# Reading an antibody interface with a PTS sugar transporter

The target is a PTS sugar transporter from Actinomycetes, or possibly one domain of it. The binding site spans strands and neighbouring helices and loops, mixing many acidic side chains with arginines and nonpolar residues.

Target sequence: MRYRDETDPQRAARLHAKTREKDMATKAEKIVAGLGGIENIDEIEGCITRLRTEVHDASKVDEAALKAAGAHGVVKMGTAIQVVIGTDADPIAADIEDMM

Starting antibody Fv: VH: QVQLVQSGAEVKKPGSSVKVSCKASGYTSTSSSSSWVRQAPGQGLEYLGIIFWRSGRTNYNEKFKGRVTITADKSTSTAYMELSSLRSEDTAVYYCARRISSRLTGGRPIWVWGQGTMVTVSS VL: DVVMTQSPLSLPVTLGQPASISCRSSQSLEVLEGDNLLYWFQQRPGQSPRRLIYEASNRYSGVPDRFSGSGSGTDFTLKISRVEAEDVGVYYCMQVLGYPRTFGQGTKLEIK

Predicted structure:
Amino acid sequence: MRYRDETDPQRAARLHAKTREKDMATKAEKIVAGLGGIENIDEIEGCITRLRTEVHDASKVDEAALKAAGAHGVVKMGTAIQVVIGTDADPIAADIEDMM
Amino acid sequence: QVQLVQSGAEVKKPGSSVKVSCKASGYTSTSSSSSWVRQAPGQGLEYLGIIFWRSGRTNYNEKFKGRVTITADKSTSTAYMELSSLRSEDTAVYYCARRISSRLTGGRPIWVWGQGTMVTVSS
Amino acid sequence: DVVMTQSPLSLPVTLGQPASISCRSSQSLEVLEGDNLLYWFQQRPGQSPRRLIYEASNRYSGVPDRFSGSGSGTDFTLKISRVEAEDVGVYYCMQVLGYPRTFGQGTKLEIK
Repeated sequence: MRYRDETDPQRAARLHAKTREKDMATKAEKIVAGLGGIENIDEIEGCITRLRTEVHDASKVDEAALKAAGAHGVVKMGTAIQVVIGTDADPIAADIEDMM
Repeated sequence: QVQLVQSGAEVKKPGSSVKVSCKASGYTSTSSSSSWVRQAPGQGLEYLGIIFWRSGRTNYNEKFKGRVTITADKSTSTAYMELSSLRSEDTAVYYCARRISSRLTGGRPIWVWGQGTMVTVSS
Repeated sequence: DVVMTQSPLSLPVTLGQPASISCRSSQSLEVLEGDNLLYWFQQRPGQSPRRLIYEASNRYSGVPDRFSGSGSGTDFTLKISRVEAEDVGVYYCMQVLGYPRTFGQGTKLEIK
């Protein structure tokens, strides 16, 4: 062992991790709202940079709200909705799965 | 690791029905779905339909709508496919398939296939 | 439905030689940022389909590096740089843009 030192860099890293975790949960809630609410989501899966979703009622999907929540784009094919959100897709999918 | 184990082979007469089961072992999630695909001898893969575990909603390939019923039993982690009014052209191997939760795969879209169930329709 | 068309449907190849399989879709499978919703599966004789390539170009773990996928939009290719005896089987592309999922007709790879 070497003495374990919790100086500014280690403390800063822990604080940044906590802030990122909170921001991601908020982003997940905004994505759910844009998909028409949690009750509108039948299936969700993270696919690296995309959320692949199946929704009950496609008319409840608000593309503008999804883009405001950080989506780079939305692909709709009937009730199959894909939300392109970047590398946060998998943790966001896990957060949404926890809400279900 | 997730494994899908299907029920055994069946021999059926025209006009009857068949119900194939697909039991998942390992982690499964109600935020996912189970799909059914068939393959006639010497032919390609043909999608039958899907059930979403959370809602119980289904989406059927129009070619089979009216004859196919897909159900799921959450308590046993088992999906079922029933095909009615069987004809000789329904002779095929029937596969179930399921995507693994992104929580387990780190976001890679991994599909798991069952071993297949041969259904033979002959008079 | 999205129609998937493979060519050739039959592909006899000499051991150690390359093989190339084409898959074309009736609509673009490309989503924003260049991702393509196209999968490749291998089915060896008597077996269930086995995953090979996800999102047009990414090999699954355990797939030999002689397999590569390429293409975008509506045109995709699976290549095997040096065919081995264990590569005999039928290869399918599949779109995952929407439901129903649809497959190409399959390409049967055989050793000459």

All structures and outcomes here are computed rather than measured. Numbering runs sequentially along each chain. Binder residues carry VH or VL, and unprefixed residues belong to the target. Each design is built on, and compared with, the parent sequence, meaning the best so far.

## VL V96R

Q: What happens when VL V96R puts a positive charge in CDR-L3?

A: Predicted affinity is far higher, and this becomes the parent sequence. Valine makes no lasting contact, whereas arginine reaches E45 to form a salt bridge. That pairing probably outweighs the cost of approaching the positive R52.

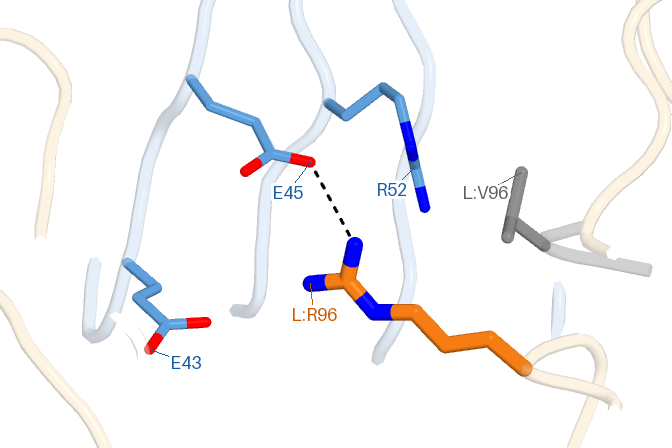
VL V96R, with the old side chain gray, the new one orange, and target E43, E45 and R52 blue. Throughout, dashed lines are the polar contacts of just the one model drawn; the text counts only contacts that most of the models share.

## VH R108P

Q: How does CDR-H3 respond to VH R108P?

A: The design underperforms in silico and is set aside. Arginine hydrogen-bonds to the G46 backbone and pairs with D90, while proline does neither. Those losses may matter, as may proline's constraint on the loop.

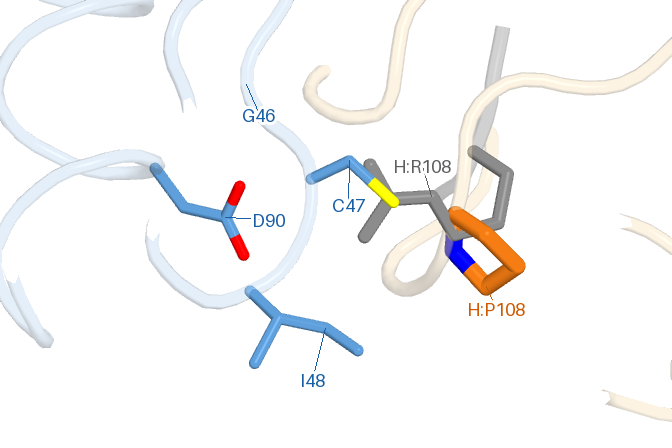
VH R108P beside target G46, C47 and D90.

## VH S32Y and VL L37D

Q: What do VH S32Y in CDR-H1 and VL L37D in CDR-L1 do together?

A: They are predicted to stabilize the complex, and both join the parent sequence. Serine only grazes D42 and E43; tyrosine rests against E43, E97 and M100 and hydrogen-bonds to E97 and the I44 backbone. Leucine brushes R52; aspartate forms a salt bridge with it and a hydrogen bond to Q82. Added reach and matched charge are both plausible causes, but their shares cannot be separated.

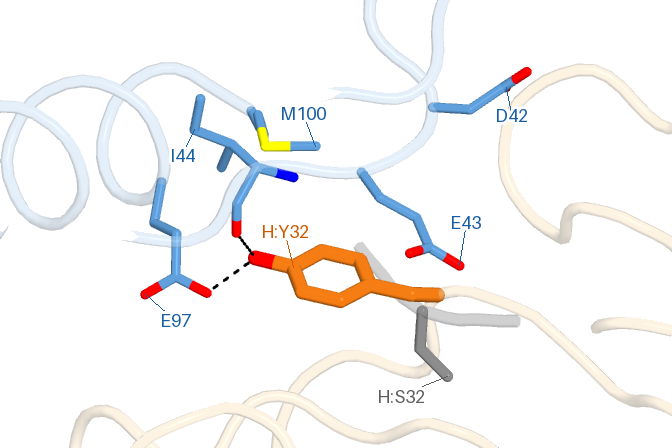
VH S32Y among target E43, I44, E97 and M100.

## VL G98Q

Q: What comes of adding a CDR-L3 side chain with VL G98Q?

A: Predicted affinity hardly moves, so glycine stays. Glutamine lies against M77, where glycine has no persistent contact, but that extra touch apparently brings little net benefit.

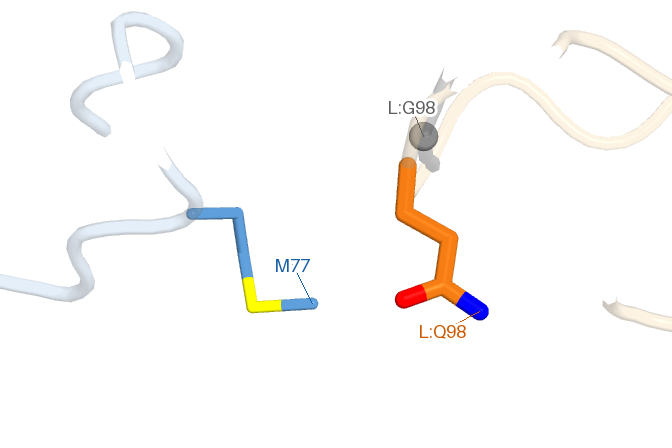
VL G98Q next to target M77.

## VH P109R

Q: How does VH P109R fare in CDR-H3?

A: It is expected to hurt, so proline remains. Arginine keeps proline's contact with E45, adds salt bridges to E43 and E97, and bonds to the I44 backbone. Meanwhile, VH Y32 loses its bond to I44 and VH S101 its bond to E97, so arginine may be competing for partners already engaged.

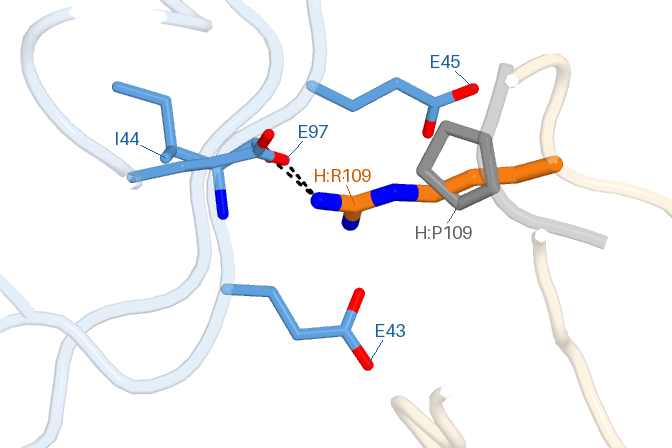
VH P109R with target E43, I44, E45 and E97.

## VH S33H

Q: What does the larger side chain of VH S33H do in CDR-H1?

A: Predicted affinity is lower, and serine is retained. Histidine presses against E43, which serine only skims, while VH Y32 and VH R108 lose hydrogen bonds to the target backbone. The ring may crowd this region.

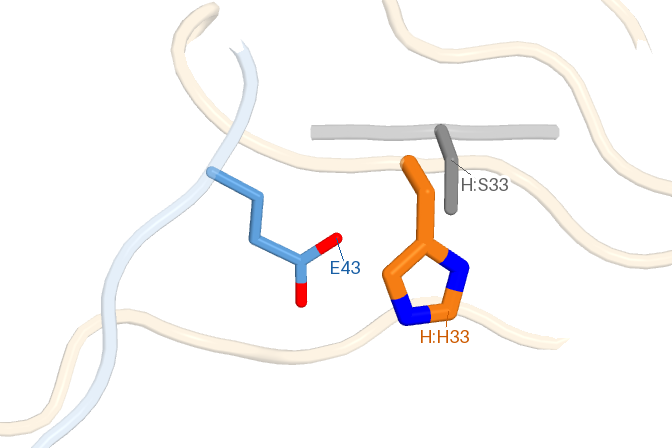
VH S33H beside target E43.

## VH P109D

Q: What if VH P109D places an acid in CDR-H3?

A: The substitution is predicted to be tolerated, with no gain, and is not kept. Like proline, aspartate touches E45, now bringing like charges together. New contacts from VH R99 and VL E33 may offset the repulsion.

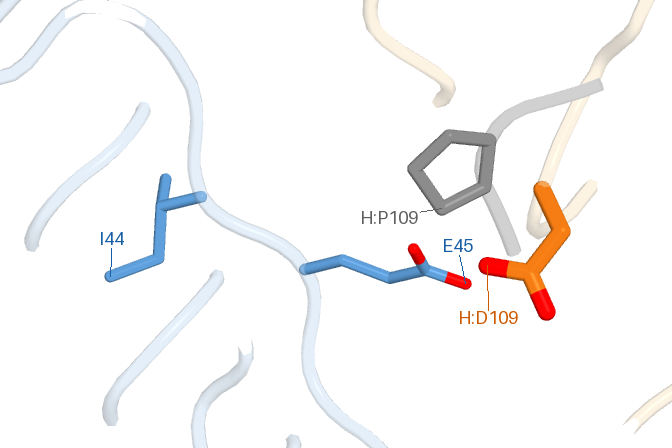
VH P109D near target I44 and E45.

## VH S31N

Q: Does VH S31N in CDR-H1 change anything?

A: The design matches the parent sequence in silico and is not adopted. Neither serine nor asparagine engages the target consistently, which probably explains the tie.

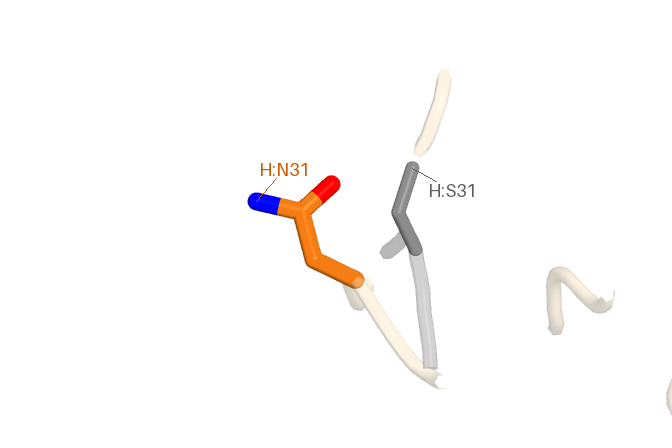
VH S31N, with no target residue near enough to draw.

## VH F52K

Q: What follows when VH F52K trades a CDR-H2 ring for a charge?

A: It is predicted to be severely damaging, so phenylalanine stays. The ring lies across D42, E43 and E54. Lysine touches D42 and pairs with E43 but leaves E54, and VH R57 loses its own bridge to E54. The flat ring may support the loop in a way that a flexible chain cannot.

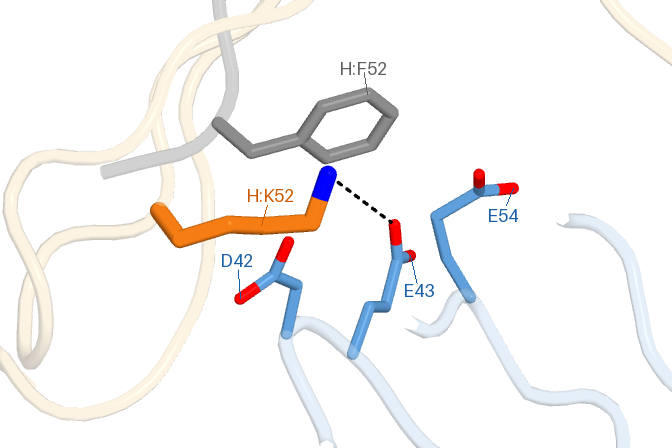
VH F52K against target D42, E43 and E54.

## VH R108E

Q: What does reversing a CDR-H3 charge with VH R108E do?

A: Predicted affinity is about the same, and the parent sequence stands. Here arginine pairs with E45, bonds to the G46 backbone and touches C47, while glutamate holds none of these. Those contacts therefore seem dispensable in this setting.

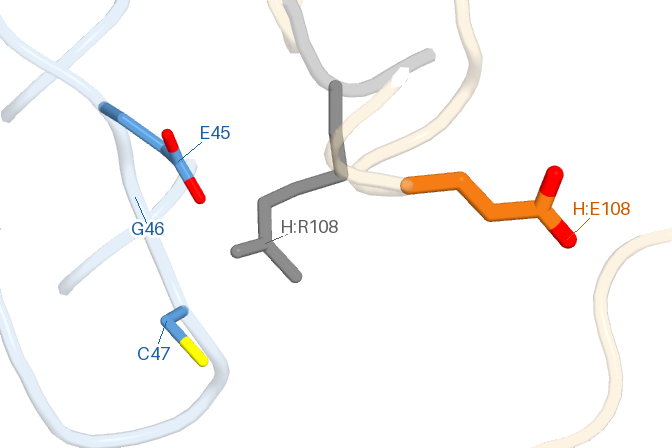
VH R108E near target E45, G46 and C47.

## VH R108I and VL Y99N

Q: How do VH R108I in CDR-H3 and VL Y99N in CDR-L3 combine?

A: The pair underperforms in silico and is dropped. Isoleucine gives up arginine's contacts with E45, G46 and C47. Asparagine keeps tyrosine's hydrogen bond to E54 but not its packing. Since VH R108E is tolerated, the missing ring is a reasonable suspect, though neither substitution is tested alone.

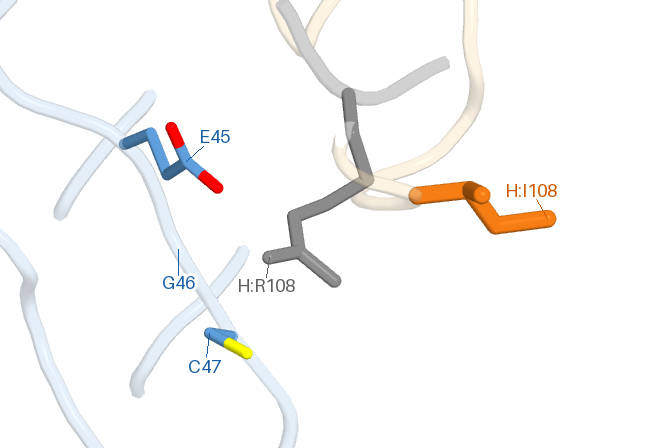
VH R108I with target E45, G46 and C47.

## VL L32I

Q: What does shifting a CDR-L1 methyl branch with VL L32I do?

A: It is expected neither to help nor to hurt, so leucine remains. Leucine covers G73, V75 and V84, whereas isoleucine meets R50 and V84. Either nonpolar shape appears to serve.

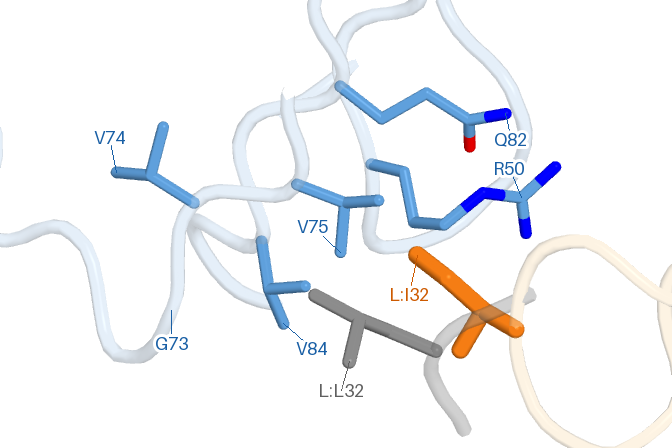
VL L32I among target R50, G73, V75 and V84.

## VH R54L and VL R96W

Q: What if VH R54L in CDR-H2 accompanies VL R96W in CDR-L3?

A: Predicted affinity is far lower, and both arginines stay. VH R54 pairs with E39, bonds to the I38 and I41 backbones and touches D42 and M100; leucine retains only M100. Tryptophan contacts R52 but forfeits the bridges from VL R96 to E43 and E45. Losing polar partners on both chains probably explains the drop, in unknown proportions.

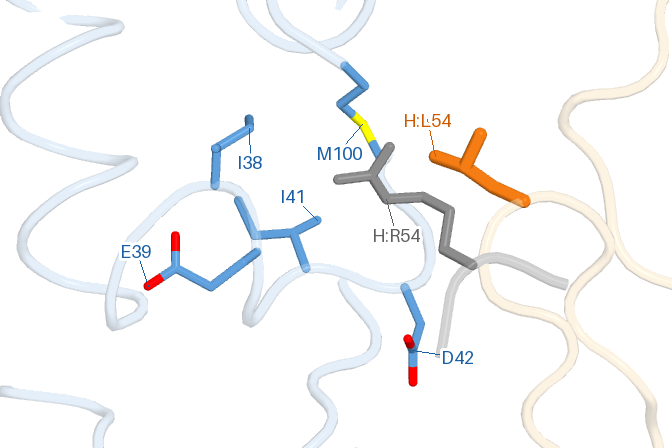
VH R54L beside target I38, E39, I41, D42 and M100.

## VH S55N and VL D35S

Q: What results from VH S55N in CDR-H2 with VL D35S in CDR-L1?

A: Together they are predicted to destabilize the complex, so neither is kept. Asparagine still bonds to D42 but lacks serine's backbone bond to it and its contact with H56. On VL, the salt bridge to R50 becomes a hydrogen bond. Either change could be responsible.

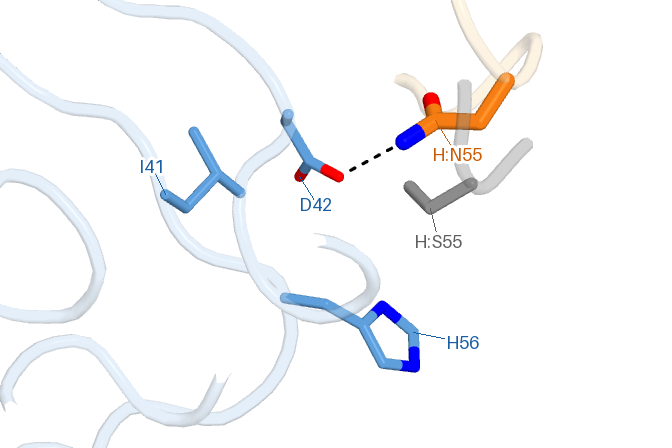
VH S55N near target I41, D42 and H56.

## VL Y39L

Q: How does CDR-L1 take VL Y39L?

A: It is predicted to be tolerated, without advantage, and tyrosine stays. Tyrosine only just reaches R52 and leucine has no regular partner, so little seems to be at stake.

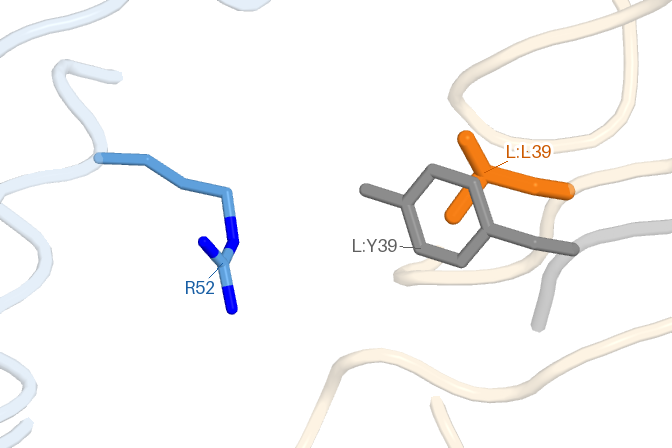
VL Y39L next to target R52.

## VH W53F

Q: What does a smaller CDR-H2 aromatic, VH W53F, bring?

A: This design outperforms the parent sequence in silico and replaces it. Neither ring holds a contact with the target, so direct interactions do not explain the result. Elsewhere, VH R108 gains a bridge to D90 and VL R96 loses one to E43, suggesting an indirect effect on the fit.

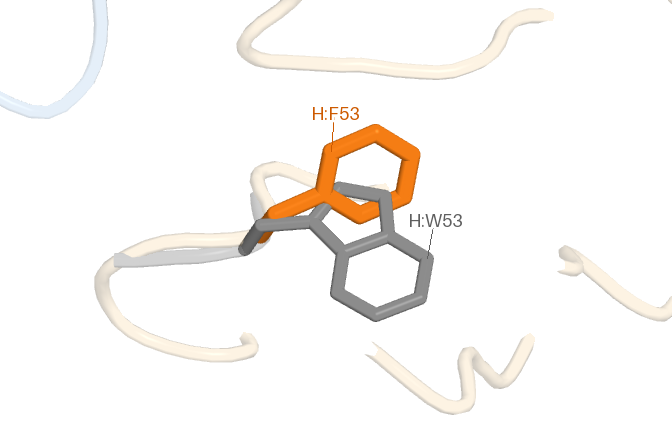
VH W53F, with no target residue within drawing distance.

## VH S55T and VL Y99K

Q: Where do VH S55T in CDR-H2 and VL Y99K in CDR-L3 lead?

A: They are expected to hurt badly, and neither is carried forward. Threonine keeps a hydrogen bond to D42 but loses serine's backbone bond and H56 contact. Lysine exchanges tyrosine's packing and hydrogen bond at E54 for a salt bridge there and a bond to T79, while VH R57 loses its E54 bridge. A disturbed loop or competition for E54 could each contribute.

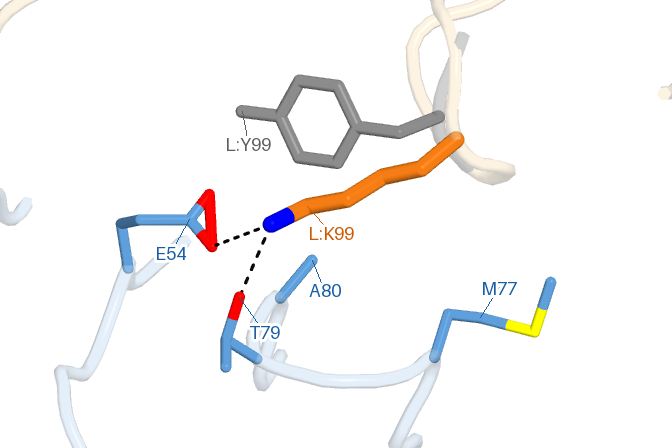
VL Y99K among target E54, M77, T79 and A80.

## The resulting sequence and its lessons

The best design carries VH S32Y, VH W53F, VL L37D and VL V96R. Its predicted affinity is far higher than the starting antibody's, and its interface is modelled with confidence.

Final sequence: VH: QVQLVQSGAEVKKPGSSVKVSCKASGYTSTSYSSSWVRQAPGQGLEYLGIIFFRSGRTNYNEKFKGRVTITADKSTSTAYMELSSLRSEDTAVYYCARRISSRLTGGRPIWVWGQGTMVTVSS VL: DVVMTQSPLSLPVTLGQPASISCRSSQSLEVLEGDNDLYWFQQRPGQSPRRLIYEASNRYSGVPDRFSGSGSGTDFTLKISRVEAEDVGVYYCMQRLGYPRTFGQGTKLEIK

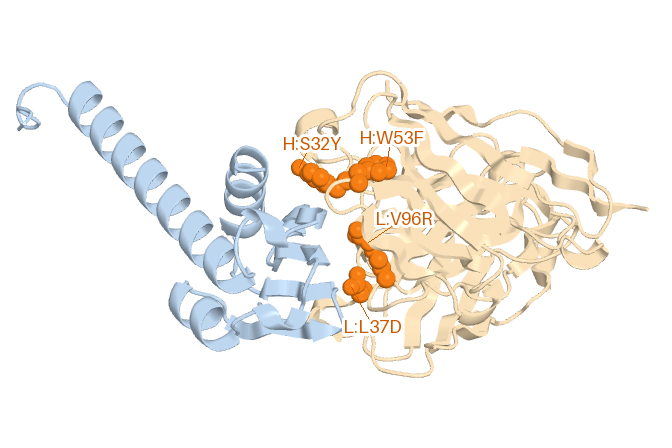
The whole complex, with the target pale blue, the binder pale orange and the substituted side chains as orange spheres.

The predictions favor charge matched to each part of the site. Arginine at VL 96, facing E45, has the clearest support, and VH R57, VH R99 and VH R103 also meet acids. Around R50 and R52 the pattern reverses, with VL D35, VL D37 and VL E55 supplying negative charge.

They also favor aromatic rings across the acidic surface. The evidence is direct for VH F52, while VH Y32 and VL Y99 are supported by paired substitutions, as are the hydrogen-bonding VH R54 and VH S55. Phenylalanine is preferred to tryptophan at VH 53, and either leucine or isoleucine suits VL 32.

The changes to avoid are histidine at VH 33, proline at VH 108, and positive charge added simply because an acid is nearby. Lysine at VH 52 and arginine at VH 109 both form new salt bridges, yet both lower predicted affinity.